The target was a bacterial molybdopterin-guanine dinucleotide biosynthesis protein A: MLKDLVEAAPLDGYRVRLRFEDGIEGELDLATIIHFEGVFAPLKDLVRFRELAVHPDLGTIYWPNGADLDPVVLYTRITGAPLPKYEAKAIH

The starting binder was a nanobody: QVQLQESGGGLVQPGGSLRLSCTASESTVLILRMGWYRQISGKERELVARIYLLRGVTDYSDSVKGRFTITRDNTKNTVYLQMNSLKRGDTAVYYCNALIYEDDRQYYIWGQGTQVTVSS

The predicted pose of the binder on its target:
């Protein structure tokens, strides 16, 4: 089952504490997940980075400038679970 | 390397409709979310609509809710933006955007854009 994110809190630096709807919690260093380019570039500034929130309807982490991350990948990073299969194949 | 190709832009009168499509090239990367942003002349890009592909969740900006619908073709790497009840203020370059996952990281990638002009 795919899990929504329900809580995110900034820690020191670019680390965050995450809690998912199934009660799994963990900490991640988002500097290892984000390339600080494009929409992510402003987040190098920790004041901007710490404005992160969880979107209650989407169940994902987002920032006021519209940057977002996918929670399924975050969950697998914390738990060590394999990613769900998703076939992204062009049909011609 | 994933590339995004948009189509469907054009000139339309106020109150009209357009359907944009965006196809992601075949690749080994996982596409997590696709969406549409737009750039009104002189302004920064803004979210229009997005769909998280693994969970099927959609999100819309307030300015387009009820008028625009994002959908996905389950058999293709394609998303559509149905734009109804178009207004002059919807005139912009519309960009397809994807959030992809590669090498344990999430990246934004962008299409080249398609012009939508709402004018009589």
């Amino acid at each position: 089952m795919l899990k929504d994110l329900v809580e995110a809190a900034p820690l020191d630096g670019y680390r965050v504490r995450l809690r998912f709807e199934d009660g799994i919690e963990g900490e991640l260093d988002l500097a290892t997940i984000i390339h600080f380019e494009g929409v992510f570039a402003p987040l190098k500034d920790l004041v901007r980075f710490r404005e992160l929130a969880v979107h209650p309807d989407l169940g994902t982490i987002y920032w006021p400038n519209g940057a977002d991350l996918d929670p399924v990948v975050l969950y697998t990073r914390i738990t060590g679970a394999p990613l769900p299969k998703y076939e992204a194949k062009a049909i011609h | 390397q994933v590339q995004l190709q948009e189509s469907g832009g054009g000139l339309v009168q106020p109150g009209g409709s357009l359907r944009l499509s965006c196809t992601a090239s075949e690749s080994t990367v996982l596409i997590l979310r696709m969406g549409w942003y737009r750039q009104i002349s002189g302004k920064e890009r803004e979210l229009v609509a997005r769909i998280y592909l693994l969970r099927g969740v959609t999100d819309y900006s307030d300015s387009v809710k009820g008028r625009f619908t994002i959908t996905r073709d389950n058999t293709k790497n394609t998303v559509y933006l149905q734009m109804n009840s178009l207004k002059r203020g919807d005139t912009a370059v519309y960009y397809c955007n994807a959030l992809i996952y590669e090498d344990d990281r999430q990246y934004y990638i962008w299409g080249q854009g398609t012009q939508v002009t709402v004018s009589s």

The site combined an acidic pair, target Asp68 and Asp70, with nonpolar surfaces around Phe40, Leu58, Val73 and Leu83, and an accessible stretch of backbone near Ile33. Residues are numbered sequentially along each chain, without an antibody numbering scheme. All structures and binding outcomes here were computed, and no affinity was measured. Each round began from the best design so far, called the parent.

## Round 1: position 32

The edit p.Leu32Tyr enlarged a CDR1 leucine that lay against target Asp70 and Val73. The predicted interaction suffered greatly, and the edit was dropped. No reliable binding arrangement emerged, possibly because the ring was too bulky for this spot.

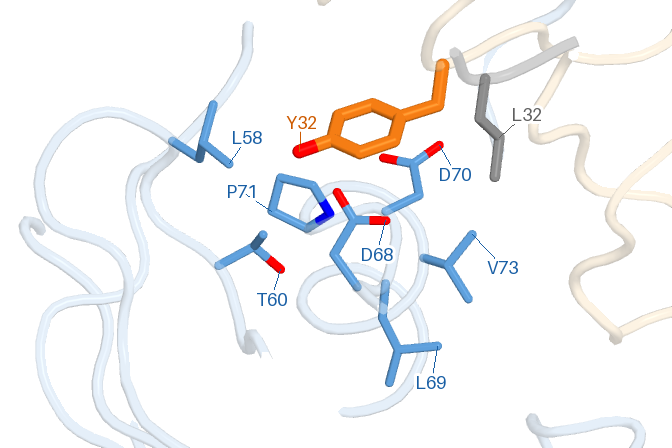
The edit p.Leu32Tyr near target Asp70 and Val73, with the old side chain gray, the new one orange and target residues blue. The close-ups each come from a single predicted structure, whose polar contacts are dashed; a bond that most other predictions lack is treated as absent in the text.

## Round 2: positions 99, 101 and 108

In CDR3, p.Leu99Ile, p.Tyr101Phe and p.Tyr108Ser came together. Leu99 had touched target Leu69, and Tyr101 target Val73 and Leu83; Tyr108 had covered target Val39 and Phe40 and hydrogen-bonded to Asp68. The variant was predicted to be on par with the parent, which was retained. Ile99 met target Phe40, Phe101 kept the tyrosine's partners, and Ser108 bonded to the backbone of target Val39, perhaps offsetting the lost Asp68 bonds.

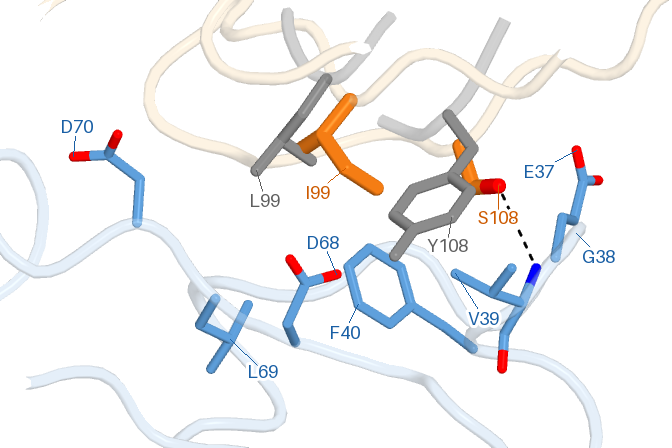
The edits p.Tyr108Ser and p.Leu99Ile near target Val39, Phe40 and Asp68.

## Round 3: position 99

The edit p.Leu99His put a polar ring in place of the leucine touching target Leu69. The complex was predicted to bind less tightly, so the parent stood. The variant could not be placed with confidence, leaving no contacts to explain the loss.

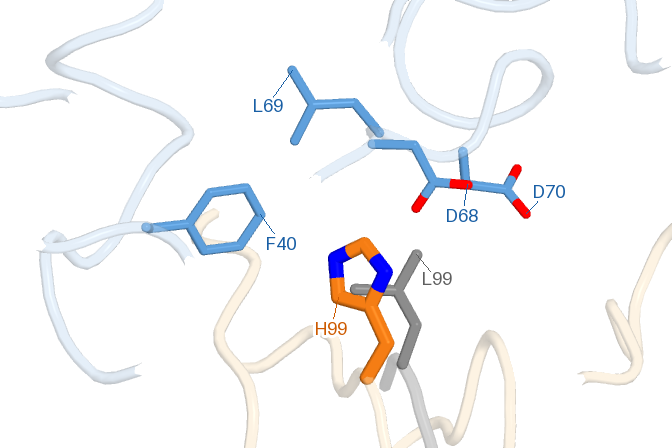
The edit p.Leu99His near target Asp68 and Leu69.

## Round 4: positions 99 and 106

The same leucine changed in p.Leu99Lys, alongside p.Gln106Glu. Gln106 had rested on target Leu69 and Asp70, bonding to the backbone of Ile33 and Asp70. The model indicated improved binding, and this variant became the parent. Lys99 formed a salt bridge with target Asp68 and bonded to its backbone, while Glu106 preserved the glutamine's bonds and added packing on target Ile33. The new charge pair was a plausible cause, though neither edit was tested alone.

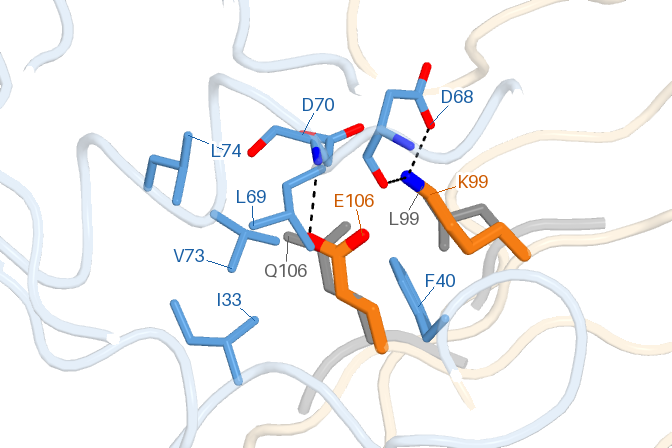
The edits p.Gln106Glu and p.Leu99Lys near target Ile33, Asp68 and Asp70.

## Round 5: position 52

In CDR2, p.Tyr52Leu replaced a ring that touched target Leu58 and hydrogen-bonded to Asp68. The variant was expected to bind more avidly than the parent and was carried forward. Leu52 nestled against target Leu58 and Pro71, while binder Arg33 and Tyr37 gained bonds to the backbone of target Gly66. A compact nonpolar side chain apparently suited this patch, even at the cost of a hydrogen bond.

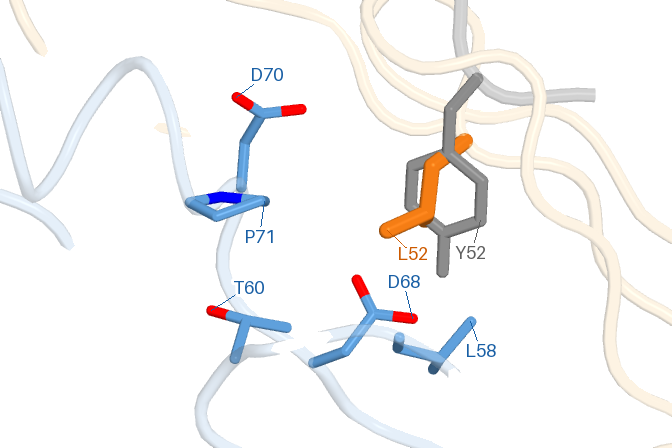
The edit p.Tyr52Leu near target Leu58, Asp68 and Pro71.

## Round 6: positions 105 and 108

The edits p.Arg105Asn and p.Tyr108Met altered CDR3. Arg105 had lain along target Thr32 and Ile33, bonding to the backbone of Ala31 and Ile34; Tyr108 had covered target Val39 and Phe40. The computed interaction suffered badly, and both were discarded. With no trustworthy model of the complex, the loss could not be assigned to either edit.

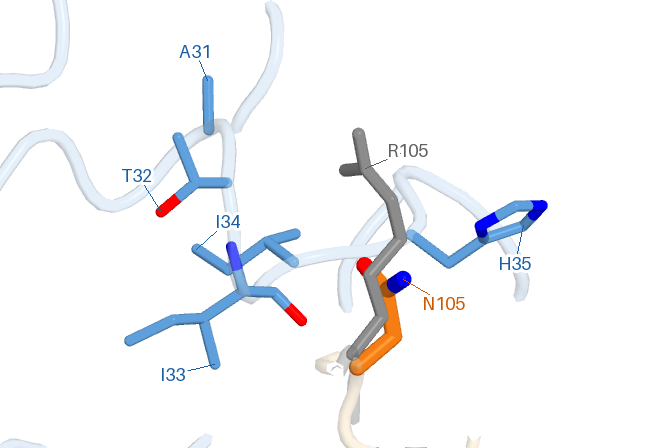
The edit p.Arg105Asn beside target Ala31 through His35.

## Round 7: positions 30 and 99

The edit p.Leu30Ile, at a contact with target Leu83, accompanied p.Lys99Leu, at the salt bridge to target Asp68. The result was likely a far poorer binder, and the parent was kept. Ile30 only grazed target Leu83, and Leu99 retained only the contact with target Phe40. Undoing the charge pair probably contributed, although the weakened CDR1 contact may also have mattered.

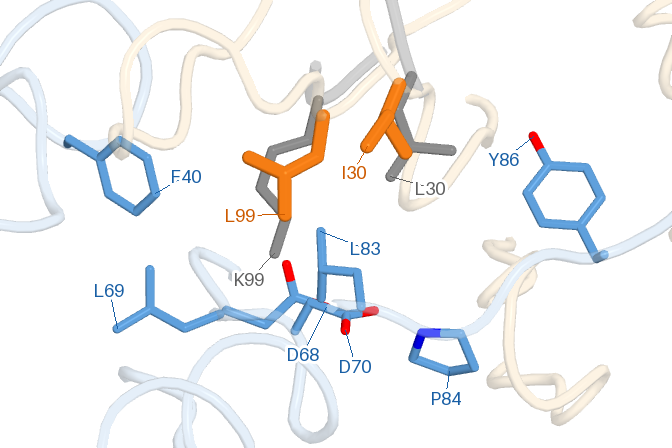
The edits p.Lys99Leu and p.Leu30Ile near target Phe40, Asp68 and Leu83.

## Round 8: position 107

The edit p.Tyr107Ser removed a ring resting on target His35. The complex was predicted to bind much less tightly, and the edit was rejected. Serine hardly reached the histidine, and binder Leu30 and Arg33 lost contacts elsewhere, suggesting that the ring helped seat the whole nanobody.

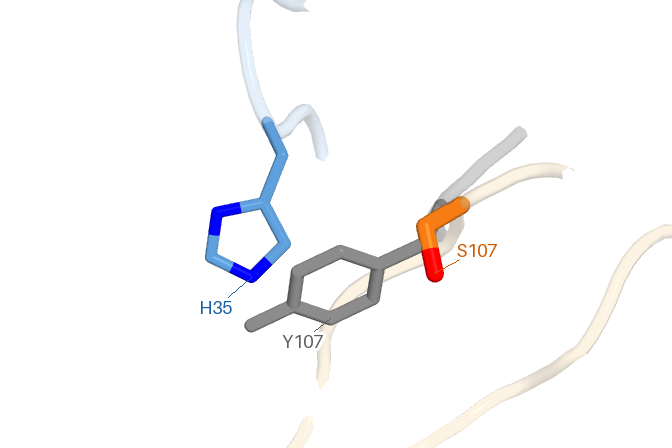
The edit p.Tyr107Ser beside target His35.

## Round 9: positions 30, 33 and 50

This round combined p.Leu30Arg, p.Arg33Ser and p.Arg50Lys. Leu30 had touched target Leu83, while both arginines had engaged target Asp68 and the Gly66 backbone. Modelled binding improved, making this the new parent. Arg30 spread over target Leu83 and Tyr86 and bonded to the Pro84 backbone. Ser33 made no lasting contact, and Lys50 kept both polar links. The broader CDR1 contact may have helped, as may reduced crowding of positive charges around target Asp68.

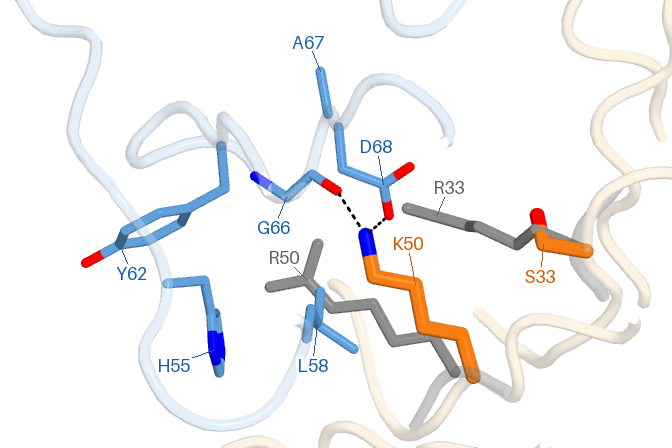
The edits p.Arg50Lys and p.Arg33Ser near target Gly66 and Asp68.

## Round 10: positions 30 and 52

The edits p.Arg30Trp and p.Leu52Arg replaced the binder's contacts with target Leu83, Pro84 and Tyr86, and with Leu58 and Pro71, respectively. The variant was expected to bind far less avidly and was set aside. Trp30 touched only target Tyr86; Arg52 gained a salt bridge to target Asp68 but left Pro71. Another charge pair apparently could not repay the lost packing and backbone bond.

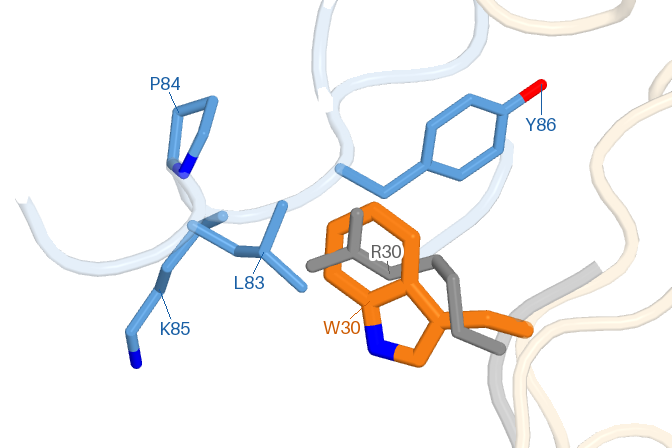
The edit p.Arg30Trp near target Leu83, Pro84 and Tyr86.

## Round 11: positions 30, 50 and 99

With p.Arg30Ile came p.Lys50Arg and p.Lys99Arg. Arg30 had held the loop around target Pro84, and both lysines had paired with target Asp68. The predicted interaction suffered, leaving the parent in place. Both new arginines kept the salt bridges, but Arg99 lost the bond to the target backbone and Ile30 scarcely met target Leu83. Preserving the charges around the aspartate was seemingly not enough.

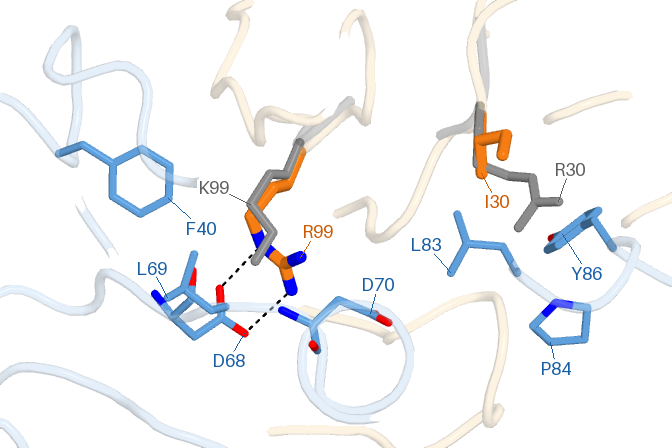
The edits p.Lys99Arg and p.Arg30Ile near target Asp68, Leu83 and Pro84.

## Round 12: positions 32 and 108

The edit p.Leu32Phe, facing target Asp70 and Val73, was paired with p.Tyr108Met, facing target Val39, Phe40 and Ala67. This was likely a much poorer binder and was not kept. No dependable complex emerged. An aromatic ring at binder position 32 had been enough to cause this in round 1, so the methionine's share remained uncertain.

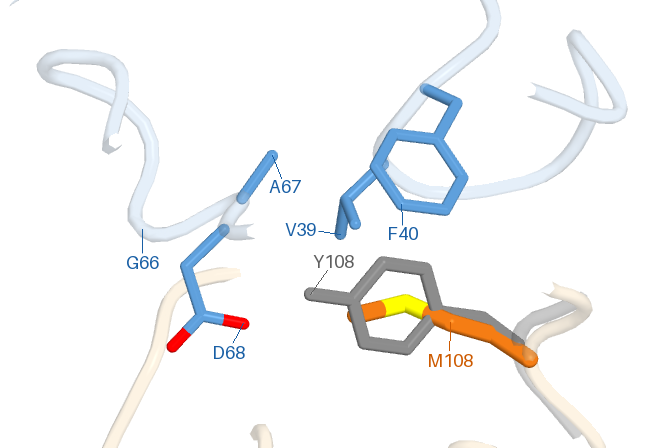
The edit p.Tyr108Met near target Val39, Phe40 and Ala67.

## Round 13: positions 31 and 54

The edits p.Ile31Leu and p.Leu54Met changed a residue with no stable target contact and one touching target Val72 and Tyr86. The complex was predicted to bind more tightly, and it became the parent. Leu31 still made no stable contact, and Met54 touched only target Val72, so the contacts did not explain the gain.

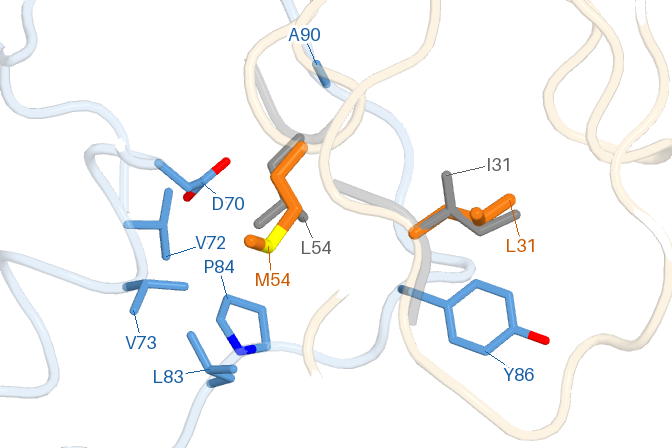
The edits p.Leu54Met and p.Ile31Leu near target Val72 and Tyr86.

## Round 14: position 56

The edit p.Gly56Lys added a side chain where CDR2 had no persistent target contact. The model indicated essentially unaltered binding, and glycine was retained. The lysine merely brushed target Glu87, probably too loosely for the opposite charges to matter.

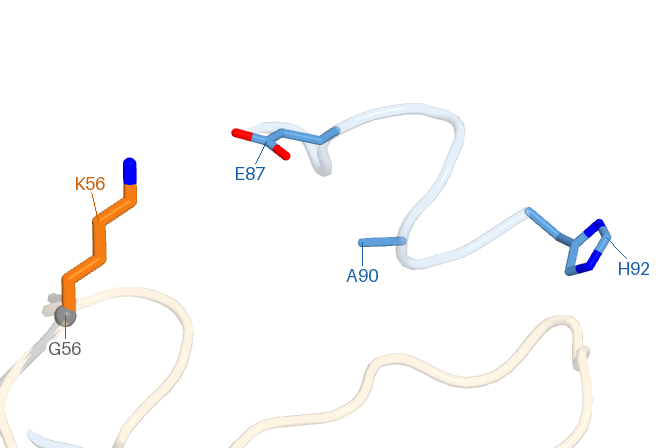
The edit p.Gly56Lys near target Glu87.

## Round 15: positions 101 and 107

Two rings were replaced in p.Tyr101Leu and p.Tyr107Asn. Tyr101 had spanned target Val73 and Leu83 and bonded to Arg77; Tyr107 had rested on target His35. The variant was expected to bind less avidly and was dropped. Leu101 kept only target Val73, while Asn107 still touched target His35 and bonded to Glu37. The new bond apparently did not compensate for the lost aromatic surface.

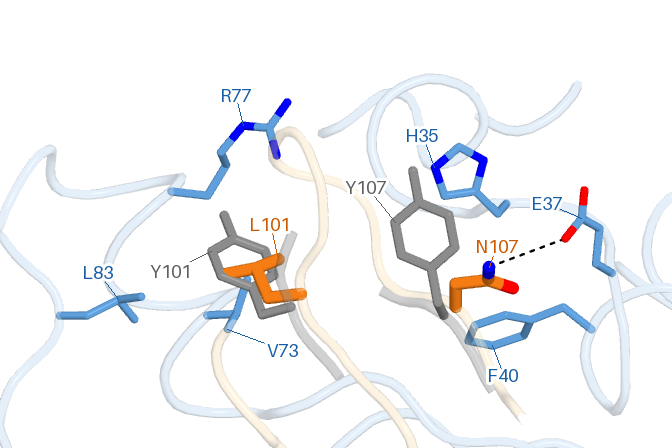
The edits p.Tyr101Leu and p.Tyr107Asn near target His35, Glu37, Val73 and Leu83.

## Round 16: position 101

The edit p.Tyr101Arg changed the same tyrosine alone, beside target Val73, Arg77 and Leu83. The computed interaction suffered severely, and the parent stayed. Arg101 kept both nonpolar partners but lost the bond to target Arg77. Since phenylalanine had been tolerated in round 2, a positive charge near that arginine was a likelier problem than the missing hydroxyl.

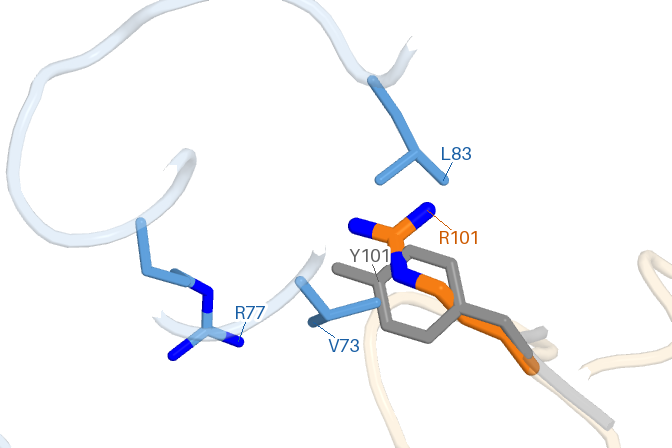
The edit p.Tyr101Arg near target Val73, Arg77 and Leu83.

## Round 17: positions 55 and 104

The edits p.Arg55Trp and p.Asp104Tyr came together. Arg55 had paired with target Asp4, bonded to the Lys3 backbone and touched Leu2 and Val72; Asp104 had bonded through its own backbone to target Arg77. The variant was likely a poorer binder and was discarded. Tyr104 kept its bond, whereas Trp55 added packing on target Met1 but lost both polar links, the more plausible cause.

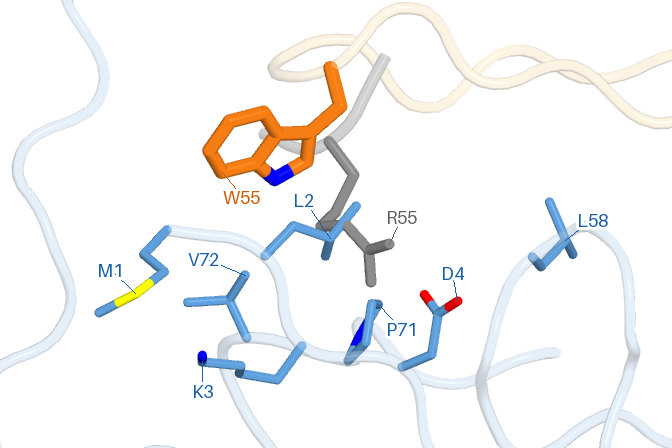
The edit p.Arg55Trp near target Met1, Lys3 and Asp4.

## Round 18: positions 57 and 107

The edit p.Val57Ile, against target Leu58, accompanied p.Tyr107Ser, against target His35. The complex was predicted to bind less tightly, and neither edit was adopted. Ile57 kept its contact, and Ser107 this time hydrogen-bonded to the histidine. As in round 8, serine seemed a poor substitute for the ring.

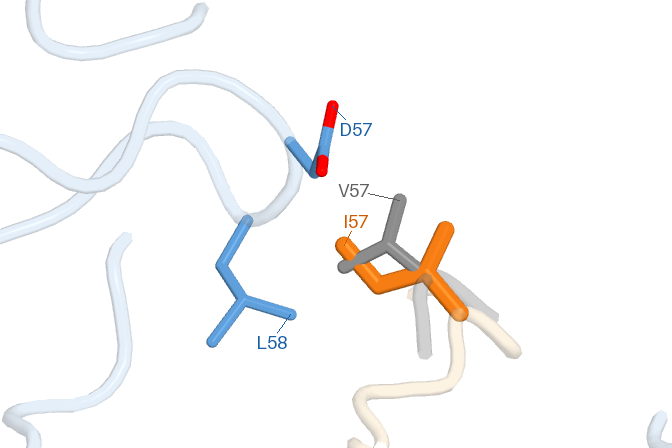
The edit p.Val57Ile near target Asp57 and Leu58.

## The final design and the target's preferences

The best design came from round 13 and carried the edits of rounds 4, 5, 9 and 13: QVQLQESGGGLVQPGGSLRLSCTASESTVRLLSMGWYRQISGKERELVAKILLMRGVTDYSDSVKGRFTITRDNTKNTVYLQMNSLKRGDTAVYYCNAKIYEDDREYYIWGQGTQVTVSS

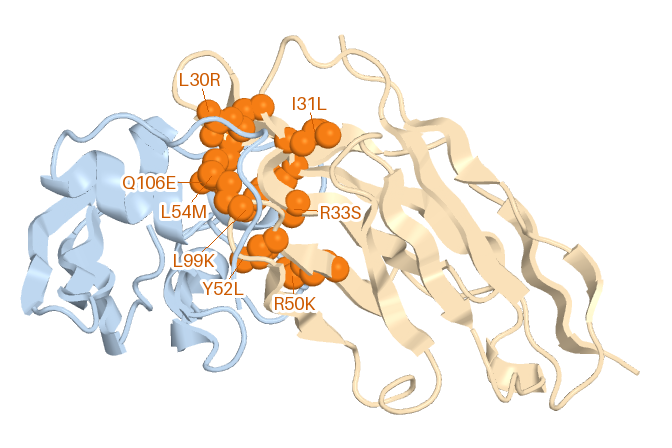
The final complex, with the target pale blue, the binder pale orange and side chains differing from the start shown as orange spheres.

This design had a confidently modelled interface and was predicted to bind far better than the start. The predictions favored lysines at binder positions 50 and 99 to pair with target Asp68, and arginines at 30 and 55 to reach the Pro84 backbone and Asp4, although these preferences rested on combined edits. They favored compact leucines at binder positions 32 and 52, against target Val73 and Pro71, and aromatic rings at 101 and 107, against target Leu83 and His35. Binder Arg105 and Glu106 held the target backbone around Ile33, while Tyr108 covered target Phe40 but seemed replaceable by serine in one combination.

The clearest things to avoid were an aromatic ring at binder position 32, arginine at 101 and serine at 107. Extra charge pairs at the expense of nonpolar packing also appeared unpromising.